A binder for this excisionase, from Alphaproteobacteria, has to solve a problem of mixed chemistry. The site is mostly helical, and its nonpolar side chains lie among charged ones: arginines flank a leucine-rich patch, and acidic residues interrupt a longer hydrophobic stretch. Covering nonpolar surface is generally favorable, but covering a charge without giving it a partner is costly.

The target sequence is: MGTILAISGDIAMASQIVHFAGLSDRDRKAASPLPKLGAGDRLELHVRHEGGKEQTLSIPPSAAAAVEALLAHMLRGERVAVLAEDQELSPTEAAAILGISRPLVVLRMDRGDLPFRYVGKHRRALLKDVLGLKSRLDVRQAAVDALAEDTEDLIQTHGL

The starting binder, an 82-residue minibinder, is: MEQLIRIMRKIEENIRENEEEIRFLKERKERVREEGEEDSEEDEKELDEMIKQSKKNLEEWKNLGRRTEALYEKIKKEDQNQ

Predicted complex (target, then binder):
């Protein structure tokens, strides 16, 4: 089950959980186009709470730019992640991003491939470092895939 | 022939790396069993599956290596007989 962080006054930055989000095709087609925001324009959030209570939140210009970029990506059909820059991840959360099992994340940490620190008994890695490892793993997998493909093409060309 | 030799060497390197990965997975499995870390039984089951899959992948690469070596010998023999 995916969880989308709700903005309701204070945003809890230190404990944010990494998740990937996207819009369904139905929601994308039903969504209004994003207006272009000029230099003097302001973005506001209107929150309607259960029970009928309403709240309007002013969005600072730097945050408005982030919201606009996020929505633009989602409306194009891309999947996005909402992350804090200095967010620390558990091995389970890192595994989800890396697309590998939790025990392999711990192995990468213990072998020095993924920097981490202990918080009590629990390992924590910076999101930045997890994304760096993901990039290196993706490059390696592409190279391995290319080798297999090139080899099969060569064998097939010579009729074996 | 130079291209084929390069491919054969890359396949051998990939096989060696897979063998090393299996060794590391087995070592991690033993540490999980000995230390009893949180979720150790679940981690051990996942490591067993990873080792099984890695062994299967290793055999596929070894087979590819054997087929590539056979191709090299076929081409080499044909060049020598011409």
């Amino acid at each position: 089950m995916g969880t989308i962080l709700a903005i309701s006054g204070d945003i809890a930055m230190a404990s944010q959980i990494v998740h990937f989000a996207g819009l369904s095709d139905r929601d994308r087609k039903a969504a209004s186009p994003l207006p272009k925001l000029g230099a003097g324009d302001r973005l506001e959030l209107h929150v309607r709470h259960e029970g009928g209570k309403e709240q309007t939140l002013s969005i600072p210009p730097s945050a408005a730019a982030a919201v606009e970029a996020l929505l633009a990506h989602m409306l194009r059909g891309e999947r996005v992640a909402v992350l804090a820059e200095d967010q620390e991840l558990s091995p389970t959360e890192a595994a989800a991003i890396l697309g590998i099992s939790r025990p392999l994340v711990v192995l990468r940490m213990d072998r020095g491939d993924l920097p981490f620190r202990y918080v009590g008994k629990h390992r924590r890695a910076l999101l930045k470092d997890v994304l760096g490892l993901k990039s290196r793993l993706d490059v390696r997998q592409a190279a391995v895939d290319a080798l297999a493909e090139d080899t099969e093409d060569l064998i097939q060309t010579h009729g074996l | 022939m130079e291209q084929l030799i390069r491919i054969m060497r890359k396949i051998e390197e990939n096989i060696r790396e897979n063998e090393e990965e299996i060794r590391f997975l087995k070592e991690r499995k033993e540490r999980v069993r000995e230390e009893g870390e949180e979720d150790s039984e679940e981690d051990e089951k996942e490591l067993d599956e990873m080792i099984k899959q890695s062994k299967k992948n290793l055999e596929e690469w070894k087979n590819l290596g054997r087929r590539t070596e056979a191709l090299y010998e076929k081409i080499k023999k044909e060049d020598q007989n011409q």

All structures and binding effects described here come from computation, and none has been measured.

The binder meets the target with two helices. Its middle portion faces the target region from R102 to R111, while its two ends face the stretch from R140 to L160. Every residue numbered above 100 belongs to the target, and the others belong to the binder. Each candidate is built on the best design so far, called the template, and is compared with it.

We begin with L4A/L25A, both in the first helix. L4 rests against target L154, and L25 only grazes L104 and L107. The predicted status of this pair is affinity greatly diminished versus the template. The candidate cannot be placed on the target with confidence. Alanine removes most of each leucine side chain, which may cost both interface packing and support between the binder's helices.

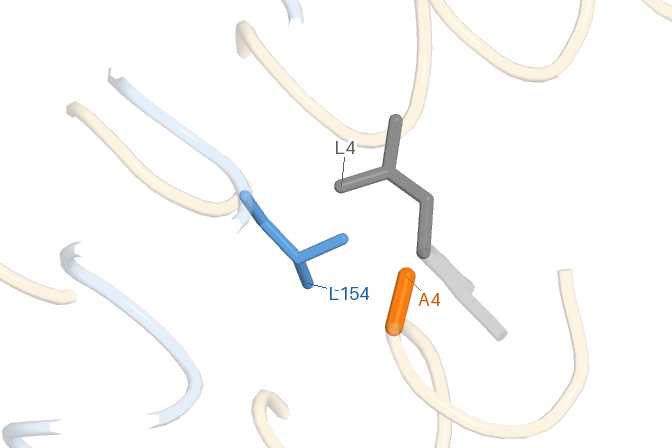
L4A beside target L154, with the old side chain in gray, the new one in orange and target residues in blue. Each close-up shows one of several predicted models, with close polar atoms joined by dashes; the text follows the consensus of the predictions, so the two can differ.

Next comes L64Y/I75L, in the second helix, where L64 touches target T151 and I75 touches H158. This pair is expected to raise affinity for the target, and it becomes the template. Y64 spreads over A148, T151 and E152 and hydrogen bonds to E152, while L75 stays against H158. Binder I7 gains contact with D150 and T68 with I155, although R67 loses its salt bridge to E152 and L71 leaves I155. Tyrosine plausibly suits this spot because its ring covers surface while its hydroxyl satisfies a carboxylate, but the gain belongs to the pair.

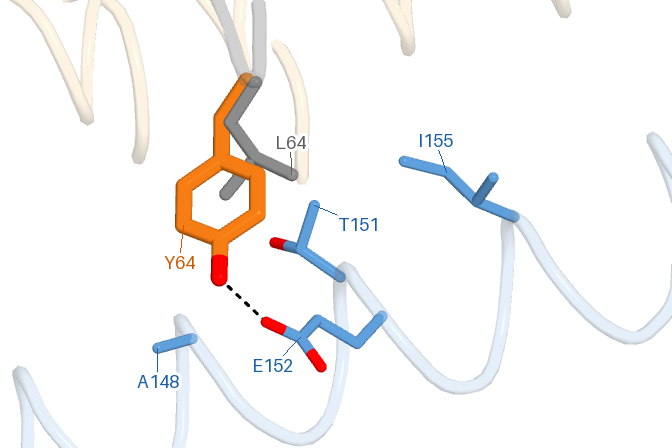
L64Y with target A148, T151, E152 and I155.

In I11T/E21W, the first change replaces a residue in faint contact with target L147 and T151, and the second removes a salt bridge to R108. Due to these changes, the modelled interaction is severely undermined, and the template stands. No reliable complex emerges. A polar threonine may disturb a nonpolar neighborhood, or tryptophan may be too bulky, and we cannot tell which.

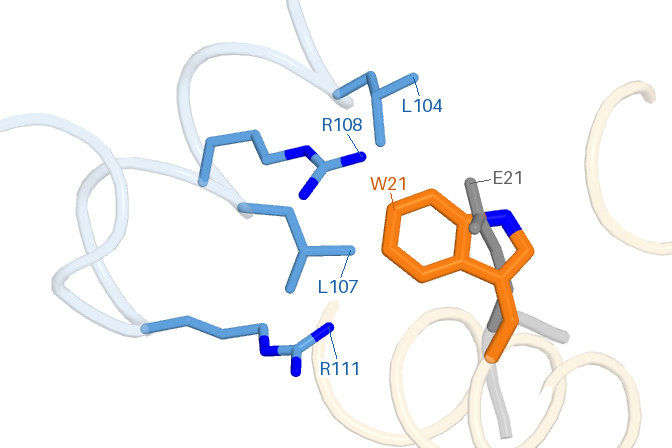
E21W with target L104, L107, R108 and R111.

Now consider D43W/Y64R. D43, in the second helix, pairs with target R102 and touches P103, while Y64 holds the A148, T151 and E152 patch. Relative to the template, this candidate is predicted to bind worse and is set aside. W43 retains only P103, and R64 only T151. Although arginine could in principle pair with E152, it is R67 that does so. Losing both the R102 salt bridge and the tyrosine's broad contact is a reasonable explanation.

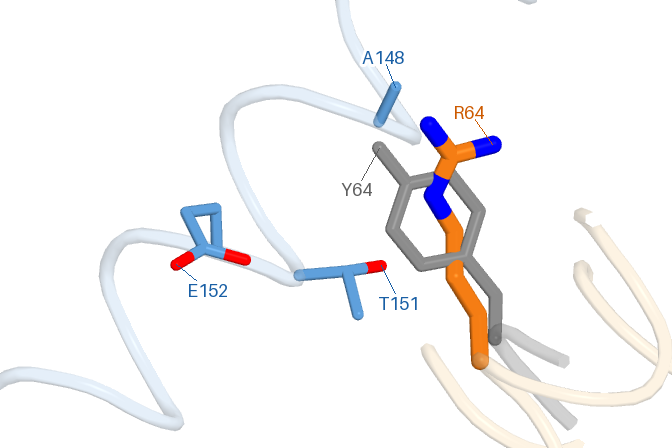
Y64R with target A148, T151 and E152.

F24L/Y64L exchanges two aromatic residues for leucine. F24, in the first helix, lies against target L107 and R111, and Y64 supplies the hydrogen bond to E152. In the prediction, affinity is diminished versus the template, so neither change is kept. L24 has the same partners as before, whereas L64 touches T151 and E152 but loses A148 and the hydrogen bond. The neighboring contacts also revert toward the starting arrangement. Reduced coverage at either position could contribute.

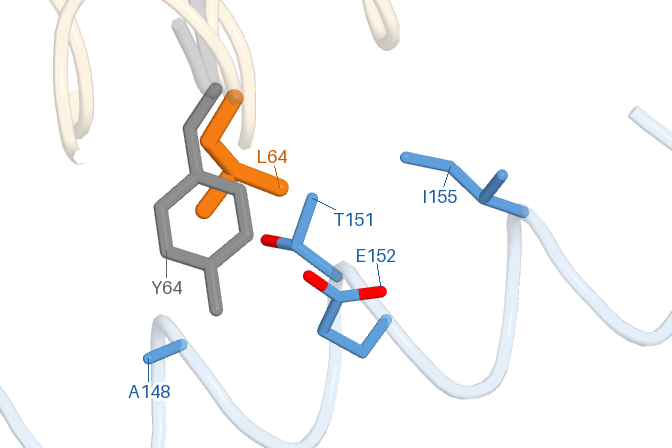
Y64L with target A148, T151, E152 and I155.

The pair N14S/D43E alters a first-helix residue that skims target V144 and the aspartate that pairs with R102. These changes are expected to lower affinity sharply and are not adopted. S14 only brushes L147, E43 makes little contact with R102 or P103, and binder R28 loses both V106 and its salt bridge to D110. Notice that preserving a charge need not preserve a salt bridge. Glutamate's extra methylene may misplace the carboxylate, though N14S could share responsibility.

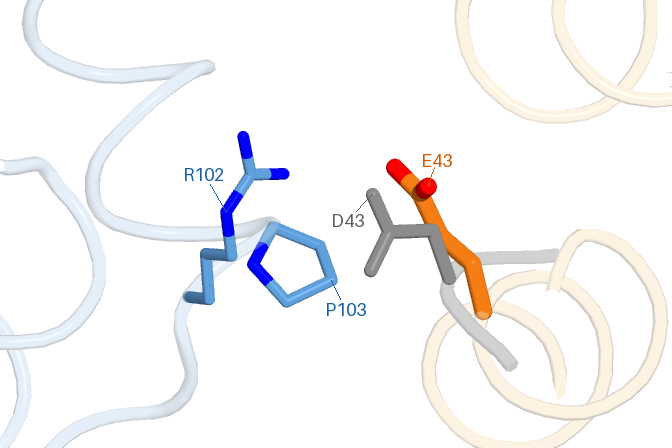
D43E with target R102 and P103.

With F24D/M50A, we replace the ring against target L107 and R111, along with the second-helix methionine that covers L104. Due to this pair, the computed interaction is undermined, and the template stays. D24 keeps L107 and forms a salt bridge with R111. A50 touches P103 instead of L104, and binder E21 and L25 now contact that leucine, while D43 loses R102 and P103. Removing the long methionine may let this part of the interface settle less favorably.

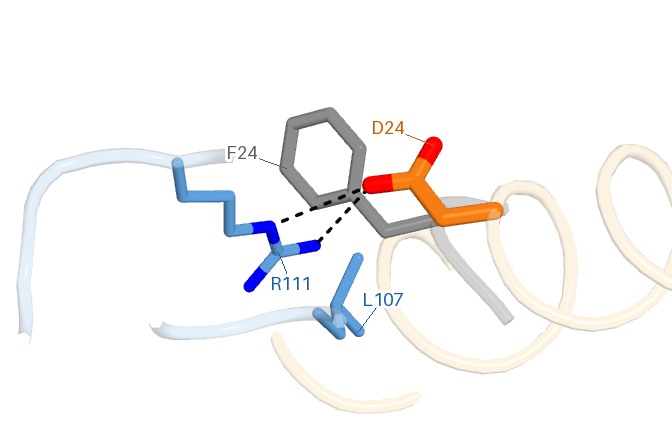
F24D with target L107 and R111.

E46D/L75I makes two conservative changes in the second helix, where E46 touches target P103 and L75 touches H158. Relative to the template, it is expected to bind about the same and is not carried forward. D46 contacts S101 as well as P103, while I75 has only a glancing contact with H158. Small gains and losses may cancel, or neither position may be very demanding.

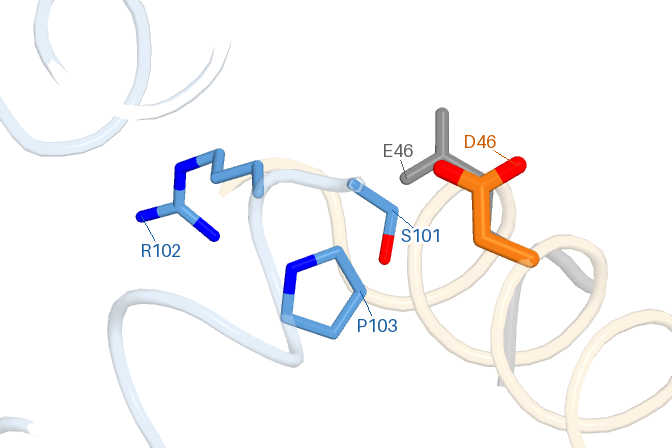
E46D with target S101, R102 and P103.

In E37L/L75E, E37 is a loop residue that hardly reaches target R123, and L75 is again the partner of H158. The predicted status is affinity retained, with the template unchanged. L37 has no persistent target contact, and E75 hydrogen bonds to H158. Histidine offers both a flat ring and polar nitrogens, which may explain why either kind of neighbor is acceptable.

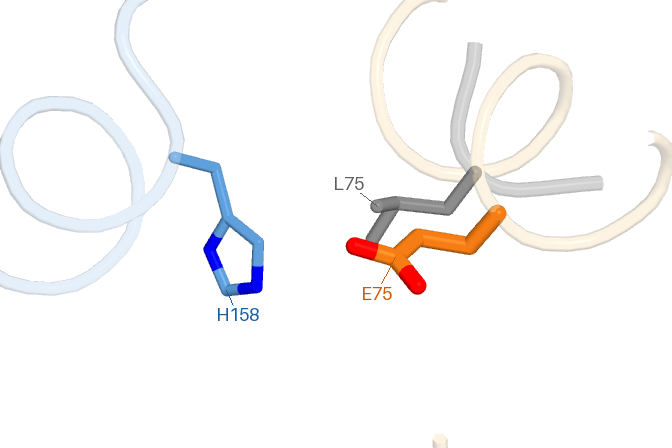
L75E beside target H158.

F24D/E46D combines two changes we have met separately, replacing the ring against target L107 and R111 and the glutamate against P103. The pair is expected to leave affinity essentially intact, so the template remains. D24 again touches L107 and pairs with R111, and D46 keeps P103. An ion pair can apparently stand in for aromatic packing here. The comparison also suggests that M50A was the costly part of F24D/M50A.

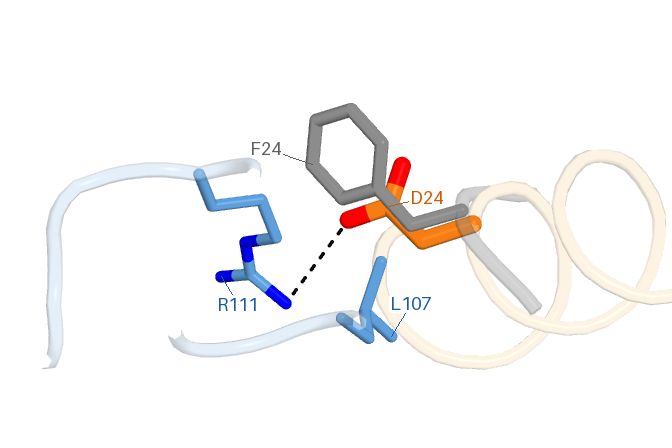
F24D with target L107 and R111.

Y64R/L71Y removes the tyrosine at target A148, T151 and E152 and introduces one farther along the helix, where L71 contacts L154 and H158. Due to these changes, the interaction is predicted to be undermined, and they are dropped. Y71 adds contact with L160 and a hydrogen bond to H158, but R64 scarcely reaches A148 and T151. Binder I7 and T68 also lose D150 and I155, respectively. Both candidates carrying R64 fare worse in the predictions, which hints that arginine covers this patch poorly.

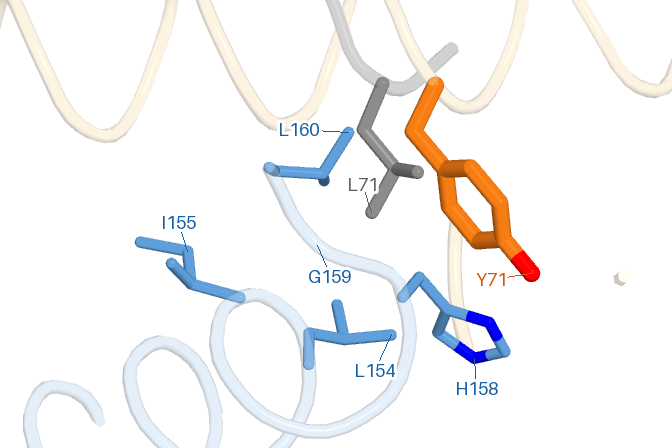
L71Y with target L154, I155, H158, G159 and L160.

I11Y/E46W puts large rings in place of I11, which lightly touches target L147 and T151, and E46, which rests on P103. Relative to the template, it is predicted to bind far worse and is discarded. No trustworthy binding arrangement is found. Crowding is plausible at either site, since a residue with little target contact may still have little room to grow.

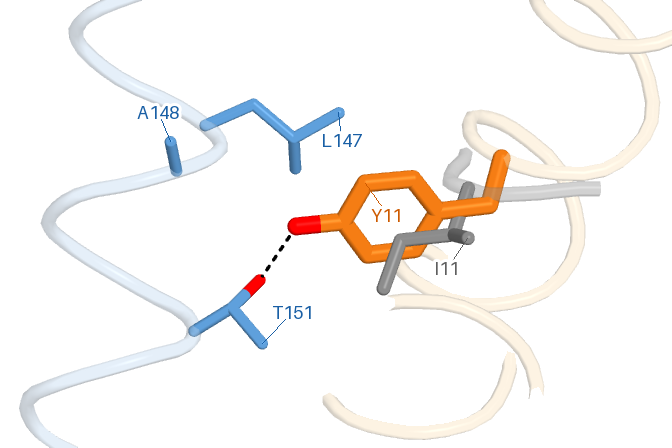
I11Y with target L147, A148 and T151.

Now take E21F/F24D, on neighboring turns of the first helix. E21 forms the salt bridge to target R108, and F24 lies against L107 and R111. The predicted status is affinity improved, and this candidate becomes the template. F21 gives up the salt bridge and covers L104, while D24 contacts L107 and R111 and forms an ion pair with the latter. Binder E46 also gains S101, and L71 gains L160. In effect, ring and carboxylate trade places, so that each plausibly meets a suitable partner. The earlier neutral result with F24D points toward F21 or the combination, but E21F is never tested alone.

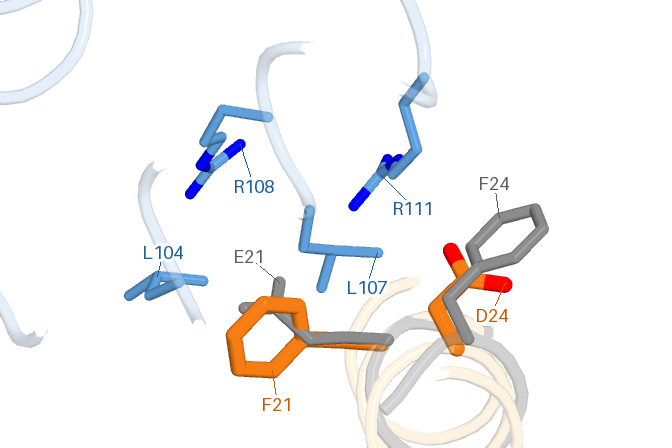
E21F/F24D with target L104, L107, R108 and R111.

In L4F/E46D, the outgoing leucine touches target L154, and the outgoing glutamate touches S101 and P103. These changes are expected to leave affinity about where it is and are not kept. F4 extends to H158 while retaining L154, and D46 keeps the same partners. Additional contact, then, does not necessarily bring a predicted gain.

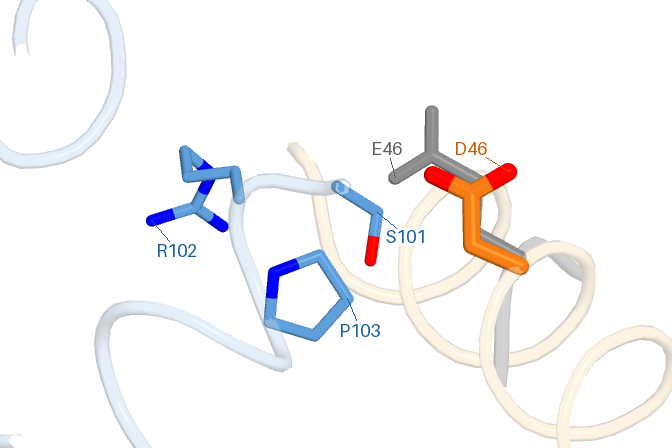
E46D with target S101, R102 and P103.

L4Y/W61I changes the residue against target L154 and the second-helix tryptophan that spans V144, L147 and A148. Due to this pair, the modelled interaction is badly undermined, and the template holds. The complex is too uncertain for us to read its contacts. Because position 4 tolerates phenylalanine, suspicion falls on losing the broad indole ring, though the tyrosine hydroxyl is not excluded.

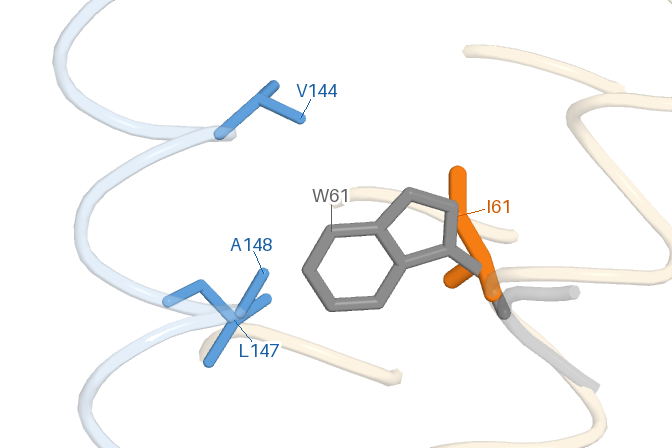
W61I with target V144, L147 and A148.

I7L/E17P acts on the first helix, where I7 contacts target D150, T151 and L154, and E17 pairs with R140. Relative to the template, it is expected to bind worse and is not retained. L7 loses T151, and P17 makes no lasting target contact. Besides removing the salt bridge, proline lacks the backbone NH that a helix uses for hydrogen bonding, so it may distort the binder.

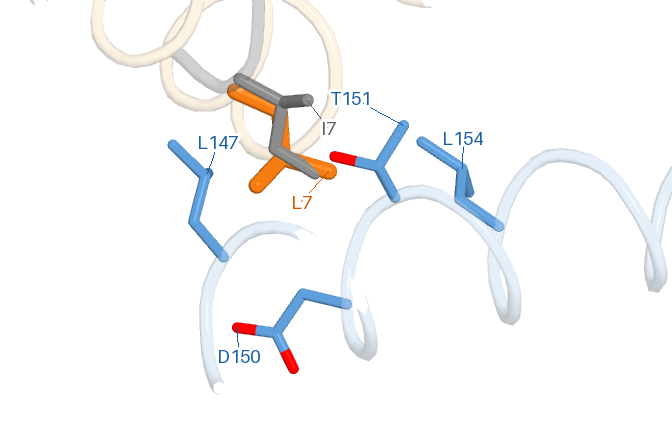
I7L with target L147, D150, T151 and L154.

L4F/Y64L revisits the leucine beside target L154 and the tyrosine over A148, T151 and E152. The computed status is affinity roughly retained, and the template is unchanged. F4 again reaches H158, while L64 keeps only T151. Binder I11 now lies against L147 and T151, and R67 regains its salt bridge to E152. These contacts may compensate, so Y64 does not appear indispensable in every setting.

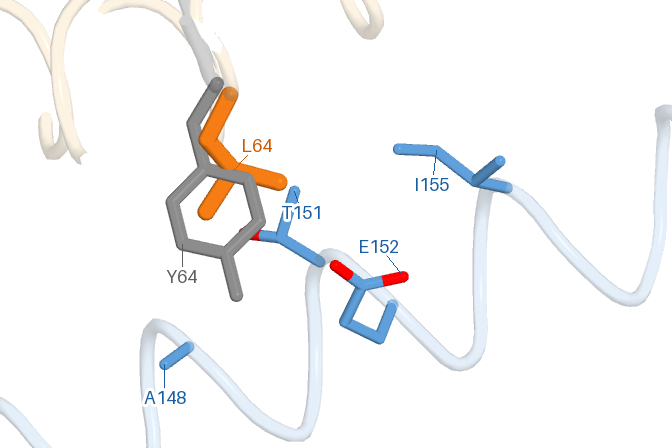
Y64L with target A148, T151, E152 and I155.

F21Y/W61M adds a hydroxyl to the ring on target L104 and replaces the tryptophan over V144, L147 and A148. The pair is expected to lower affinity greatly and is set aside. Y21 still covers L104, but M61 retains only L147, and binder L71 loses L160. Together with the W61I candidate, this suggests that a smaller hydrophobic side chain cannot do the work of the indole, although neither change is isolated.

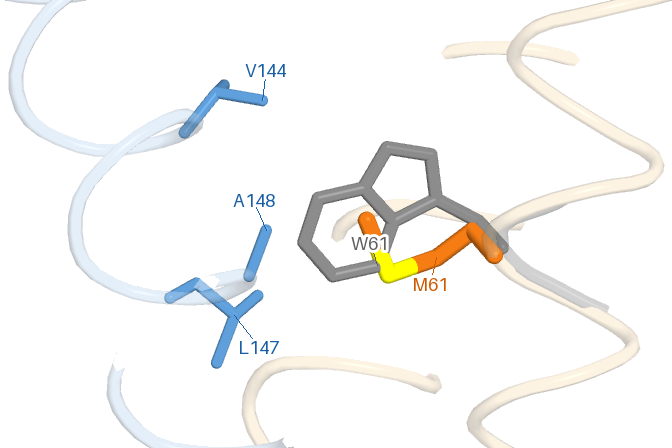
W61M with target V144, L147 and A148.

The best design overall is therefore the E21F/F24D candidate, which also carries L64Y/I75L. It is predicted to bind far better than the starting binder, and its interface is modelled with confidence.

Its sequence is: MEQLIRIMRKIEENIRENEEFIRDLKERKERVREEGEEDSEEDEKELDEMIKQSKKNLEEWKNYGRRTEALYEKLKKEDQNQ

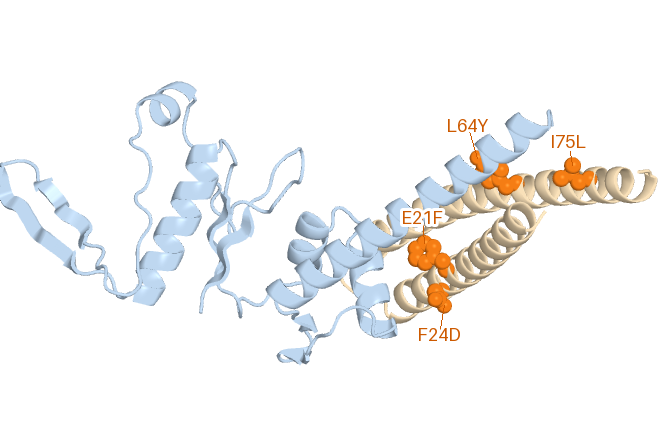
The whole final complex, with the target in pale blue, the binder in pale orange and the side chains that differ from the start as orange spheres.

What does this target want from a binder? Along its longer helical stretch, the predictions favor broad hydrophobic coverage: tryptophan at binder position 61 over V144, L147 and A148, with nonpolar residues at 4 and 7 near L154 and at 71 near H158. Tyrosine at 64 adds packing and a hydrogen bond to E152, although leucine can serve in one setting. At the leucine-rich patch, they favor F21 and M50 against target L104, with acidic residues facing the arginines: D24 for R111, D43 for R102 and, toward the other stretch, E17 for R140. Binder R28 supplies the opposite charge for target D110.

Positions 46 and 75 appear more forgiving, with 46 accepting either acidic residue and 75 accepting leucine, isoleucine or glutamate. Since every change is tested in a pair, the cautions are inferences. The predictions disfavor shrinking W61 or M50, trimming both L4 and L25, replacing D43 even with glutamate, putting threonine or tyrosine at 11, and placing arginine at 64 or proline within the first helix.